# A nanobody against a YD repeat-containing protein

The target was a YD repeat-containing protein from Pseudomonadota, and the sequence used may represent just one domain of it.

Target sequence: MQLTVSGYWILGMGIRFEVEYRALEAVLVNERVLVTFDWMAFDRNAPAQNFFCYDSSGNLLWRAPGIGMGAVDAYTGVTNETPLWVGNFSGFDCRIDETSGRVLETRFTK

Its binding site was built largely from loops, which supplied Arg44, Met69, Val72, Thr76, Phe89, Ser90 and Lys110. Trp39 and Met40 lay in a helix, and Phe92 and Phe108 in strands. The binder was a nanobody of 120 residues.

Starting design: QVQLQESGGGLVQAGGSLRLSCAASGSISSINIMGWYRQAPGKQRELVAAINSSGNTLYANSVKGRFTISRDNAANTVYLQMNSLKPEDTAVYYCNVMVPPERLTITEYWGQGTQVTVSS

Predicted complex (target, then binder):
């Protein structure tokens, strides 16, 4: 379920909180708010690690790790909600454990 | 194997422009990431810009709005248009092609580097 992103605000479905970085996408899944931040806000020499999970009150639950692709390792948004798959600029789709944020597998996309 | 041929570097005054080109020869997967990195004396090599095979781009914050990366897939060539150049852009610029692994091993190719010098 897509939420509204207005600059630094996440809004919709009874959700309202401010985040630290400019968000590009926010998706509500099973009371978890999955946020893809603008990768430009992060270190250009390392994986952006720009995919965060919050509870409905805006408390950070986890931040997804990188997938080992260096500076081009940036998450691009949710590609499937259940199971959770998230795109990556590096050409991989990543299956993420929605409870822990751990990357469970990667799949090269054509 | 893939070989990268860079061109377009040189000396330019602050505020000027340069266009870097890098042609990849050899057999290369159609799914790849082409990019430009730079290294100034005494500093670590850093990403400047990257473009994937779908045309999505990444830029370092220091060059956003001034530099434009583009690619010609038919020519296997990546370009970096550098406008409004500053002395702090002075560095050796390296072309990079990264082929994400289909199985286990990432393959990465580097050019020899081209010097860009921006005088004040």
């Amino acid at each position: 379920m897509q939420l509204t992103v207005s600059g630094y605000w996440i809004l919709g479905m009874g959700i309202r909180f401010e985040v630290e970085y400019r968000a590009l996408e926010a998706v509500l899944v099973n009371e978890r708010v999955l946020v893809t931040f603008d990768w430009m806000a992060f270190d250009r020499n390392a994986p952006a690690q720009n995919f965060f999970c919050y509870d409905s009150s805006g408390n950070l639950l986890w931040r997804a790790p990188g997938i080992g692709m260096g500076a081009v390792d940036a998450y691009t948004g949710v590609t499937n909600e259940t199971p959770l798959w998230v795109g990556n600029f590096s050409g991989f789709d990543c299956r993420i454990d929605e409870t822990s944020g751990r990357v469970l597998e990667t799949r090269f996309t054509k | 194997q893939v070989q990268l041929q860079e061109s377009g570097g040189g000396l330019v005054q602050a505020g000027g422009s340069l266009r870097l080109s890098c042609a990849a020869s050899g057999s290369i997967s159609s799914i790849n990431i082409m990019g430009w990195y730079r290294q100034a004396p005494g500093k670590q090599r850093e990403l400047v810009a990257a473009i994937n095979s779908s045309g999505n781009t990444l830029y370092a914050n220091s060059v956003k709005g001034r530099f434009t990366i583009s690619r010609d897939n038919a020519a296997n060539t990546v370009y970096l248009q550098m406008n409004s150049l500053k002395p702090e852009d002075t560095a050796v610029y390296y072309c990079n092609v990264m082929v994400p692994p289909e199985r286990l091993t990432i393959t990465e190719y580097w050019g020899q580097g081209t010097q860009v010098t921006v005088s004040s």

All structures and outcomes here were computed rather than measured, with binding predicted from a model's assessment of the interface. Residues are numbered sequentially along each chain, not by an antibody scheme. Each variant was made from the working design, meaning the best one up to that point, and compared with it.

## CDR2 and the surface around Phe89

The first variant carried N56L in CDR2, where the binder's Asn56 lay against the target's Phe89. It was predicted to bind far better and became the working design. Leu56 touched the same ring, so the gain probably came from a better chemical match. Covering an amide with a nonpolar surface costs it hydrogen bonds to water, whereas leucine benefits from being buried.

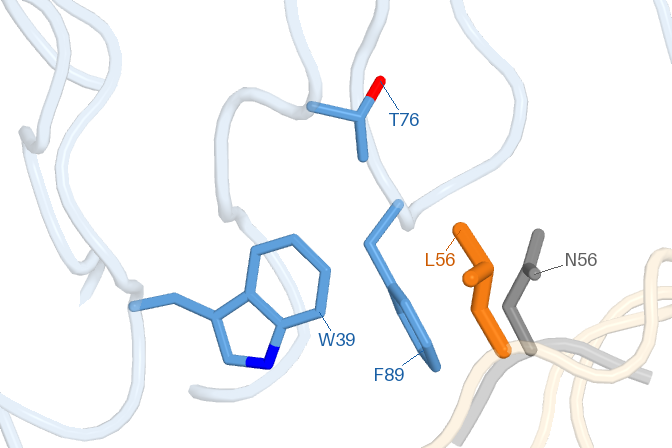
N56L near the target's Trp39, Thr76 and Phe89, with the old side chain in gray, the new one in orange and target residues in blue. These views use one predicted model apiece and draw its polar contacts as dashes; a bond that most other predictions lack is treated as absent in the text.

L58M changed a binder leucine that sat among the target's Trp39, Val72 and Phe89. This mutation was expected to help and was carried forward. Met58 kept those neighbors, and its flexible, unbranched chain may have fitted between them more comfortably. Elsewhere, the binder's Pro101 gained contact with the target's Phe92, while the binder's Arg45 lost a backbone hydrogen bond to the target's Asn45, so the effect may not have been purely local.

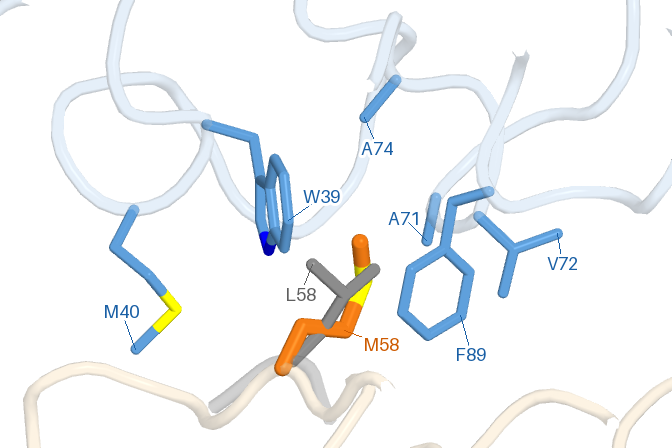
L58M among target residues including Trp39, Val72 and Phe89.

Next door, Y59A shortened a binder tyrosine that rested on the target's Met40 and hydrogen-bonded through its backbone to Arg44. The variant was predicted to bind much worse and was dropped. Ala59 retained the backbone bond but no longer reached Met40. CDR1 changed too: Ile31 gained the target's Phe108, but Asn32 lost its contacts with Ser90 and Phe108, and Ile33 left Phe89. That wider rearrangement may have mattered more than the missing ring.

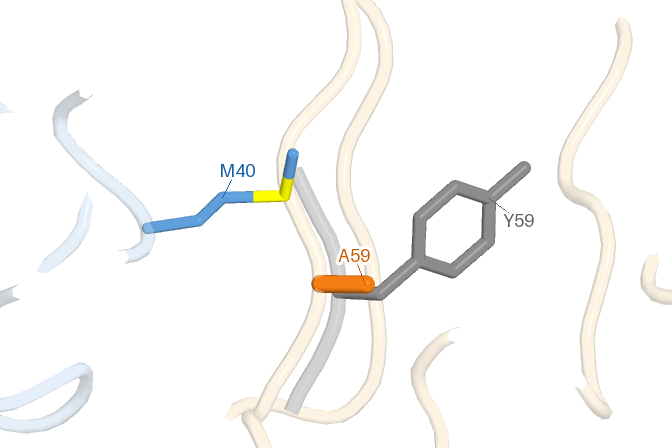
Y59A beside the target's Met40.

N52E replaced the binder's Asn52, which touched the target's Phe89 and formed a hydrogen bond to its backbone. Predicted binding was far worse, and asparagine stayed. The model could not place this variant confidently, so its contacts could not be read. Plausibly, the longer, charged side chain could not reproduce a short, precisely aimed hydrogen bond.

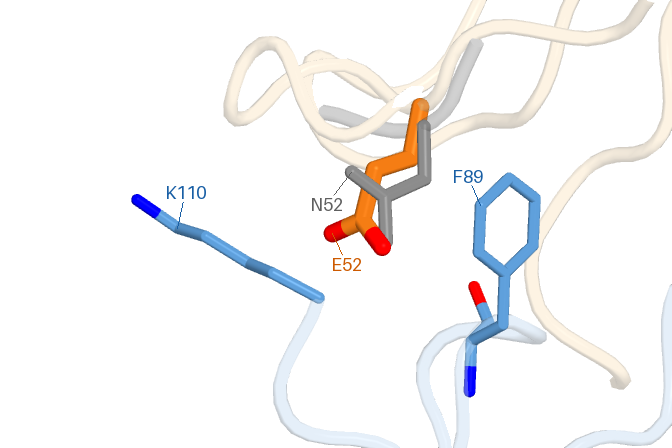
N52E, overlaid on the earlier design's pose, with the target's Phe89 and Lys110.

## CDR3 and CDR2 along the aromatic surface

In CDR3, the binder's Pro101 lay against the target's Phe92 and Phe108, and P101L exchanged it for leucine. The mutation was expected to hurt and was not kept. Although leucine is also hydrophobic, it made no lasting contact with the target. Proline restricts the backbone, and it may have held the loop in a shape that met both rings.

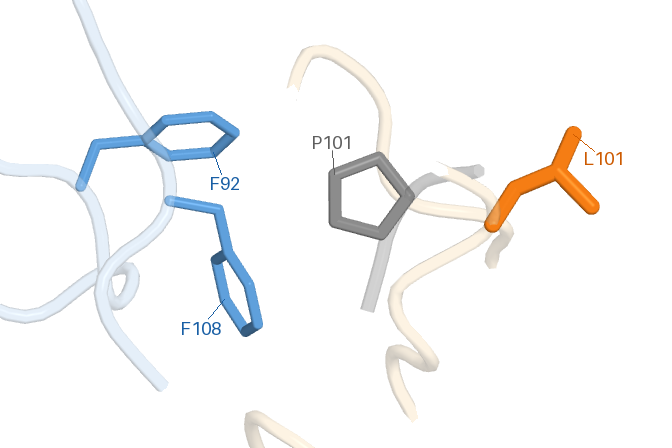
P101L with the target's Phe92 and Phe108.

N52D returned to the binder asparagine that was hydrogen-bonded to the backbone of the target's Phe89. This variant was also predicted to bind far worse and was discarded. Again no reliable pose emerged. Aspartate is almost the same size as asparagine, so length alone could not explain both results. It adds a negative charge and lacks the amide's hydrogen-bond donor, and either difference could be costly here.

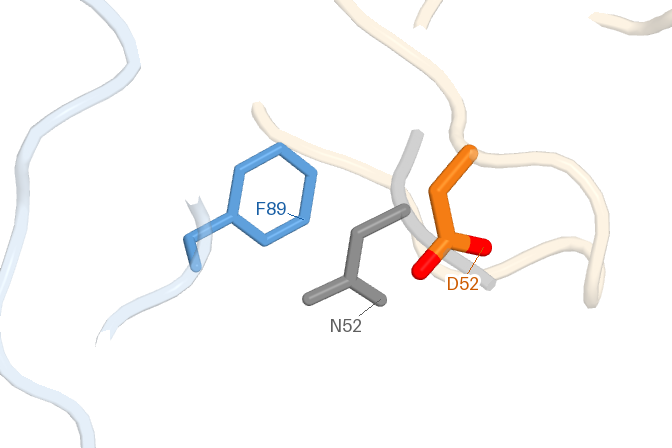
N52D next to the target's Phe89.

S54D + I106T altered two loops at once. The binder's Ser54 had no consistent target contact, while Ile106 touched the target's Met69 and Phe92. The pair was predicted to bind better, and both mutations joined the working design. Asp54 lay against the target's Lys110 and formed a salt bridge with it, while Thr106 kept Met69 but gave up Phe92. The charge pair offered an attractive explanation, but neither mutation was tried alone, so the credit could not be divided.

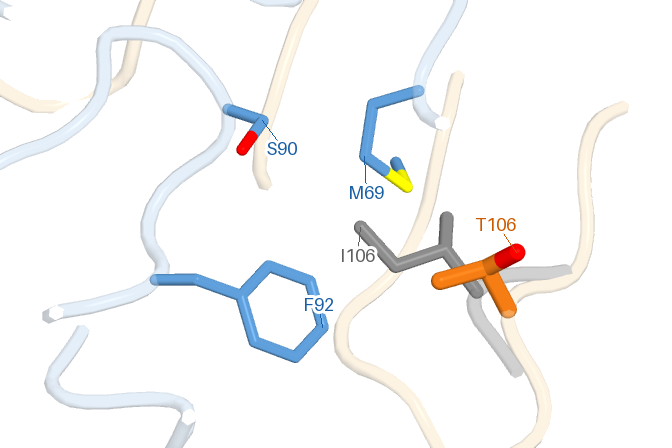
I106T with the target's Met69, Ser90 and Phe92.

## CDR2 from Lys110 to Met40

N52W put tryptophan in place of the binder's Asn52, with its packing and hydrogen bond at the target's Phe89. The mutation was expected to hurt badly, and the working design stood. As with the acidic replacements, the complex could not be modelled with confidence. Tryptophan is neutral, so charge was not the common factor. The site more likely needed a small size and an amide together.

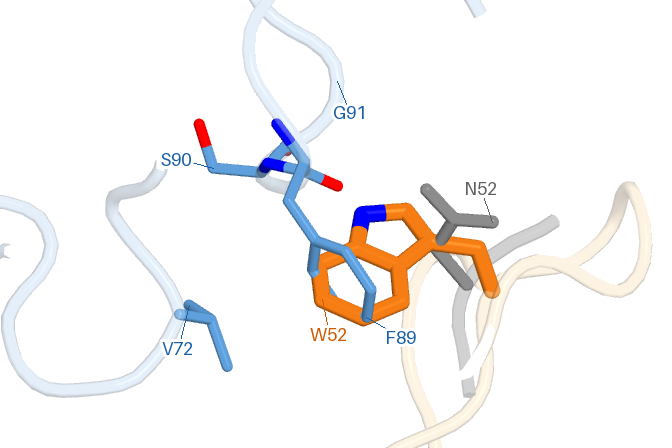
N52W, superimposed on the earlier design's pose, near the target's Val72, Phe89 and Ser90.

D54Y replaced the binder aspartate that paired with the target's Lys110. Much worse binding was predicted, so Asp54 remained. Tyr54 hydrogen-bonded to the lysine's backbone, but the salt bridge was gone. The CDR1 rearrangement seen with Y59A recurred, and the binder's Pro100 picked up the target's Phe92. The result was consistent with a useful charge pair, although tyrosine's bulk could also have disturbed the fit.

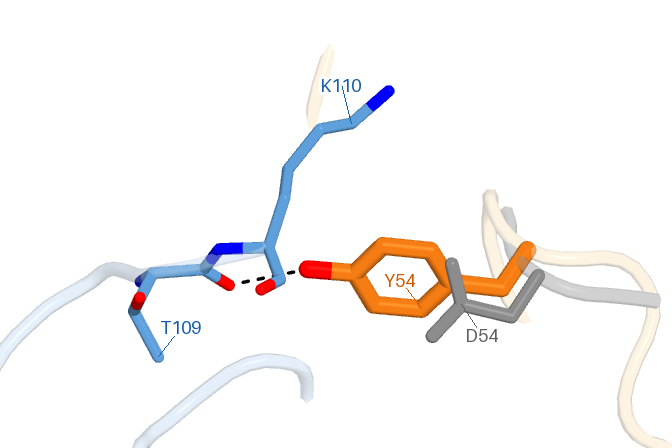
D54Y beside the target's Thr109 and Lys110.

Y59G removed the side chain of the binder's Tyr59, the residue contacting the target's Met40 and Arg44. The variant was predicted to bind about as well as the working design, which was retained. Gly59 only grazed the target's Met40 and Asp43, and the binder's Lys64 lost Met40. However, the binder's Asn61 gained packing and a backbone hydrogen bond with Asp43, and CDR1 kept its contacts.

The tyrosine ring was therefore not essential in the model. Glycine's flexibility may have allowed an adjustment that alanine could not make, though the two were tried in different working designs.

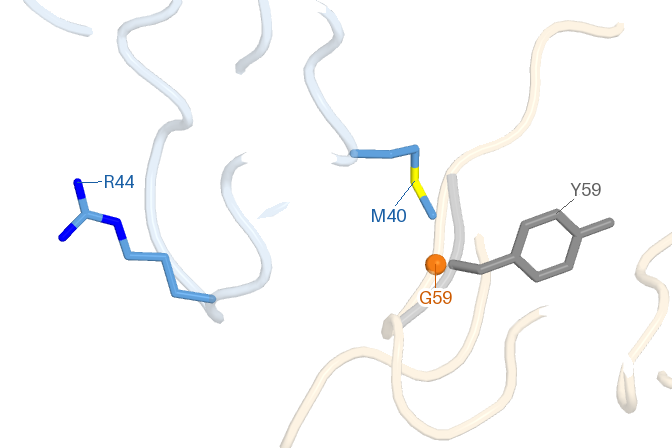
Y59G with the target's Met40 and Arg44.

## CDR1 and its neighboring loops

I33Q + T106S changed the binder's Ile33, which nestled against the target's Val72, Phe89 and Ser90, along with Thr106, which touched Met69. Together they were expected to hurt greatly, and neither was adopted. Gln33 held on to Val72 alone, and Ser106 had no stable contact. Both mutations removed nonpolar surface, a likely cause, but their separate shares were unknown.

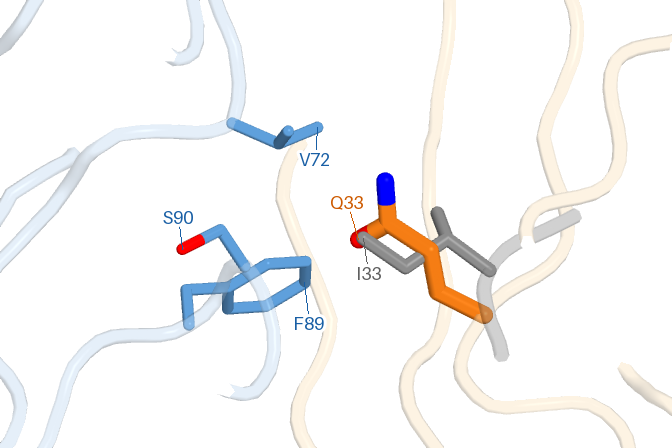
I33Q near the target's Val72, Phe89 and Ser90.

The binder's Asn32 hydrogen-bonded to the backbone of the target's Ser90 and leaned on Phe108. With N32L, the design was predicted to bind worse, and the mutation was set aside. Leu32 touched Ser90, Phe108 and Lys110, but its side chain could not form the hydrogen bond. The same substitution had been favorable at position 56. The likely difference was that Asn32 had a polar partner, whose loss extra packing did not repay.

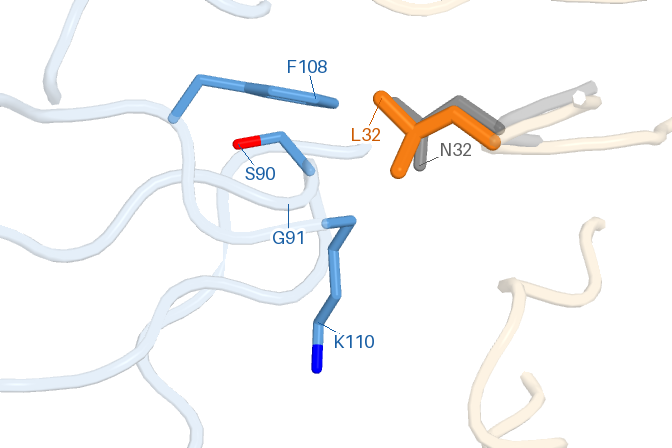
N32L with the target's Ser90, Phe108 and Lys110.

N52M + L56W enlarged two CDR2 residues: Asn52, bonded to the backbone of the target's Phe89, and Leu56, which by then touched both Thr76 and Phe89. The prediction was for far worse binding, and both were rejected. No trustworthy pose was obtained. Because every other replacement of Asn52 had done likewise, N52M could have been sufficient, leaving the effect of Trp56 undetermined.

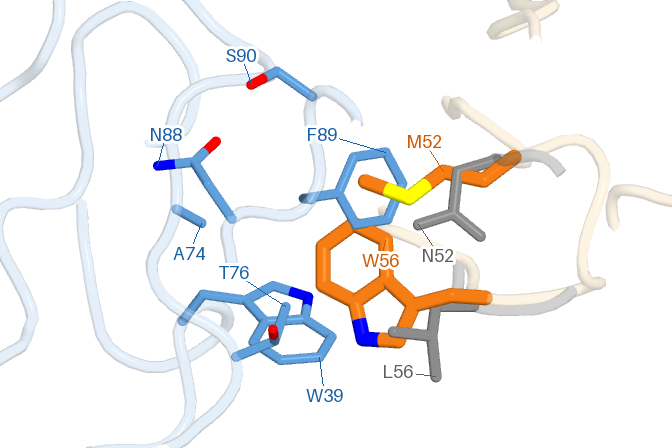
N52M + L56W, laid onto the earlier design's pose, near target residues including Trp39, Thr76 and Phe89.

I33E placed an acid where the binder's isoleucine met the target's Val72, Phe89 and Ser90. It was expected to hurt, so Ile33 was kept. Glu33 touched all the same residues, and the contacts alone did not explain the decline. A reasonable inference, which also fitted the glutamine variant, was that this largely nonpolar patch compensated poorly for stripping water from a polar group.

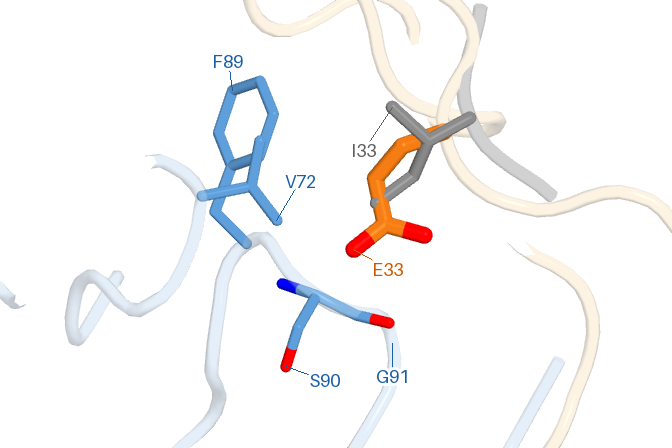
I33E among the target's Val72, Phe89, Ser90 and Gly91.

## The Met40 and Phe108 flanks

T57S + Y59R changed the binder's Thr57, whose backbone hydrogen-bonded to the target's Trp39, and Tyr59, which contacted Met40 and Arg44. This variant was predicted to bind much worse and went no further. Ser57 preserved its bond, whereas Arg59 merely brushed Met40 and Arg44, and the binder's Met58 gained contact with Arg44. In CDR1, Ile31 met the target's Phe108 and Lys110, while Asn32 lost Ser90 and Phe108, and Ile33 lost Phe89.

Repulsion between the arginines may have contributed, but neither mutation was isolated. Notably, both unfavorable variants involving position 59 disturbed CDR1, while the neutral one did not.

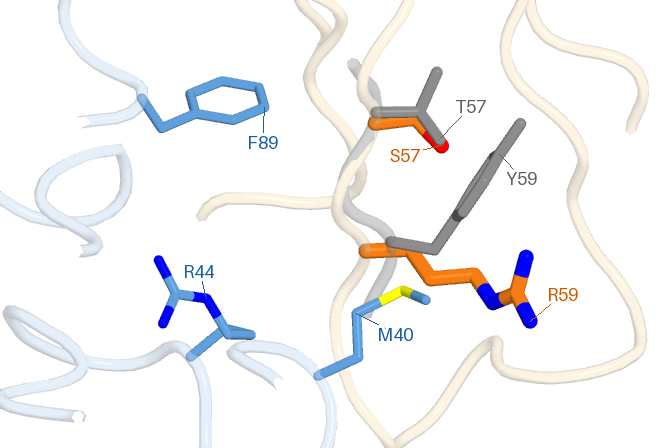
T57S + Y59R with the target's Met40, Arg44 and Phe89.

P101A trimmed the binder proline that rested on the target's Phe92 and Phe108. Predicted binding was worse, and proline stayed. Ala101 only skimmed the rings. The binder's Pro100 gained Phe92 and Ile31 gained Phe108 and Lys110, but Asn32 again lost its partners and Ile33 lost Val72. With both a larger and a smaller replacement unfavorable, proline's shape and rigidity seemed more important than hydrophobicity alone.

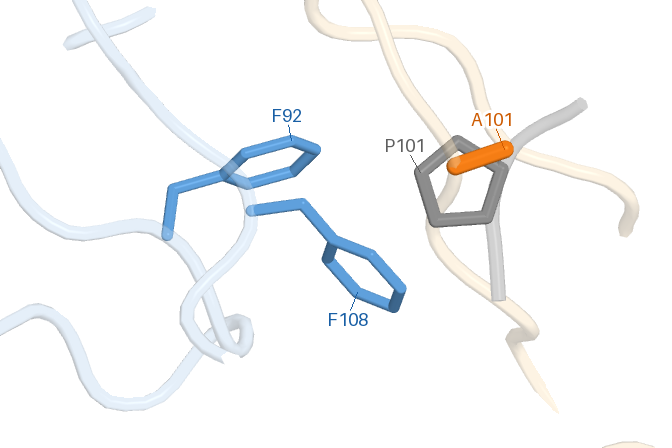
P101A beside the target's Phe92 and Phe108.

## The complete interface

The best design overall carried S54D + N56L + L58M + I106T. It was predicted to bind far better than the starting nanobody, and its interface was modelled with confidence.

Final design: QVQLQESGGGLVQAGGSLRLSCAASGSISSINIMGWYRQAPGKQRELVAAINSDGLTMYANSVKGRFTISRDNAANTVYLQMNSLKPEDTAVYYCNVMVPPERLTTTEYWGQGTQVTVSS

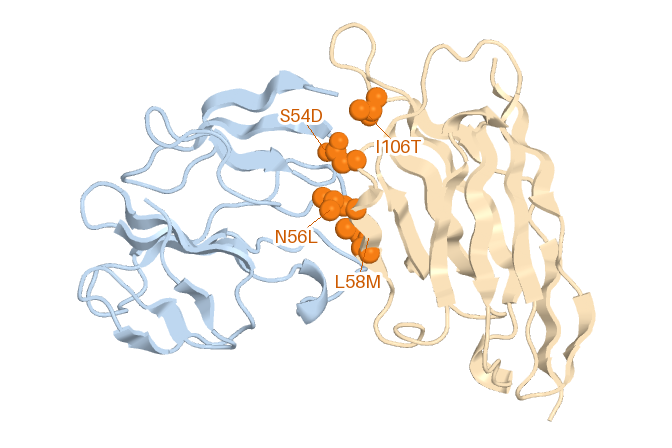
The final complex, with the target in pale blue, the binder in pale orange and side chains that differ from the start as orange spheres.

## What the target wants from a binder

The predictions favored nonpolar side chains around the target's Phe89, Val72 and Trp39: isoleucine at binder position 33, leucine at 56 and methionine at 58. They also favored asparagines at 32 and 52, hydrogen-bonded to the backbone of the target's Ser90 and Phe89. Position 52 tolerated none of the replacements tried.

Around that center, the preferred residues were proline at 101, facing the target's Phe92 and Phe108, and aspartate at 54, facing Lys110. Threonine at 106 was supported only in combination with Asp54. Position 59 accepted tyrosine or glycine, but not alanine.

The predictions argued against polar or charged residues at 33, a bulky aromatic at 54, and trading either asparagine for more hydrophobic surface. They also warned against changes elsewhere that pulled Asn32 and Ile33 from their partners, a pattern seen only in variants expected to bind worse.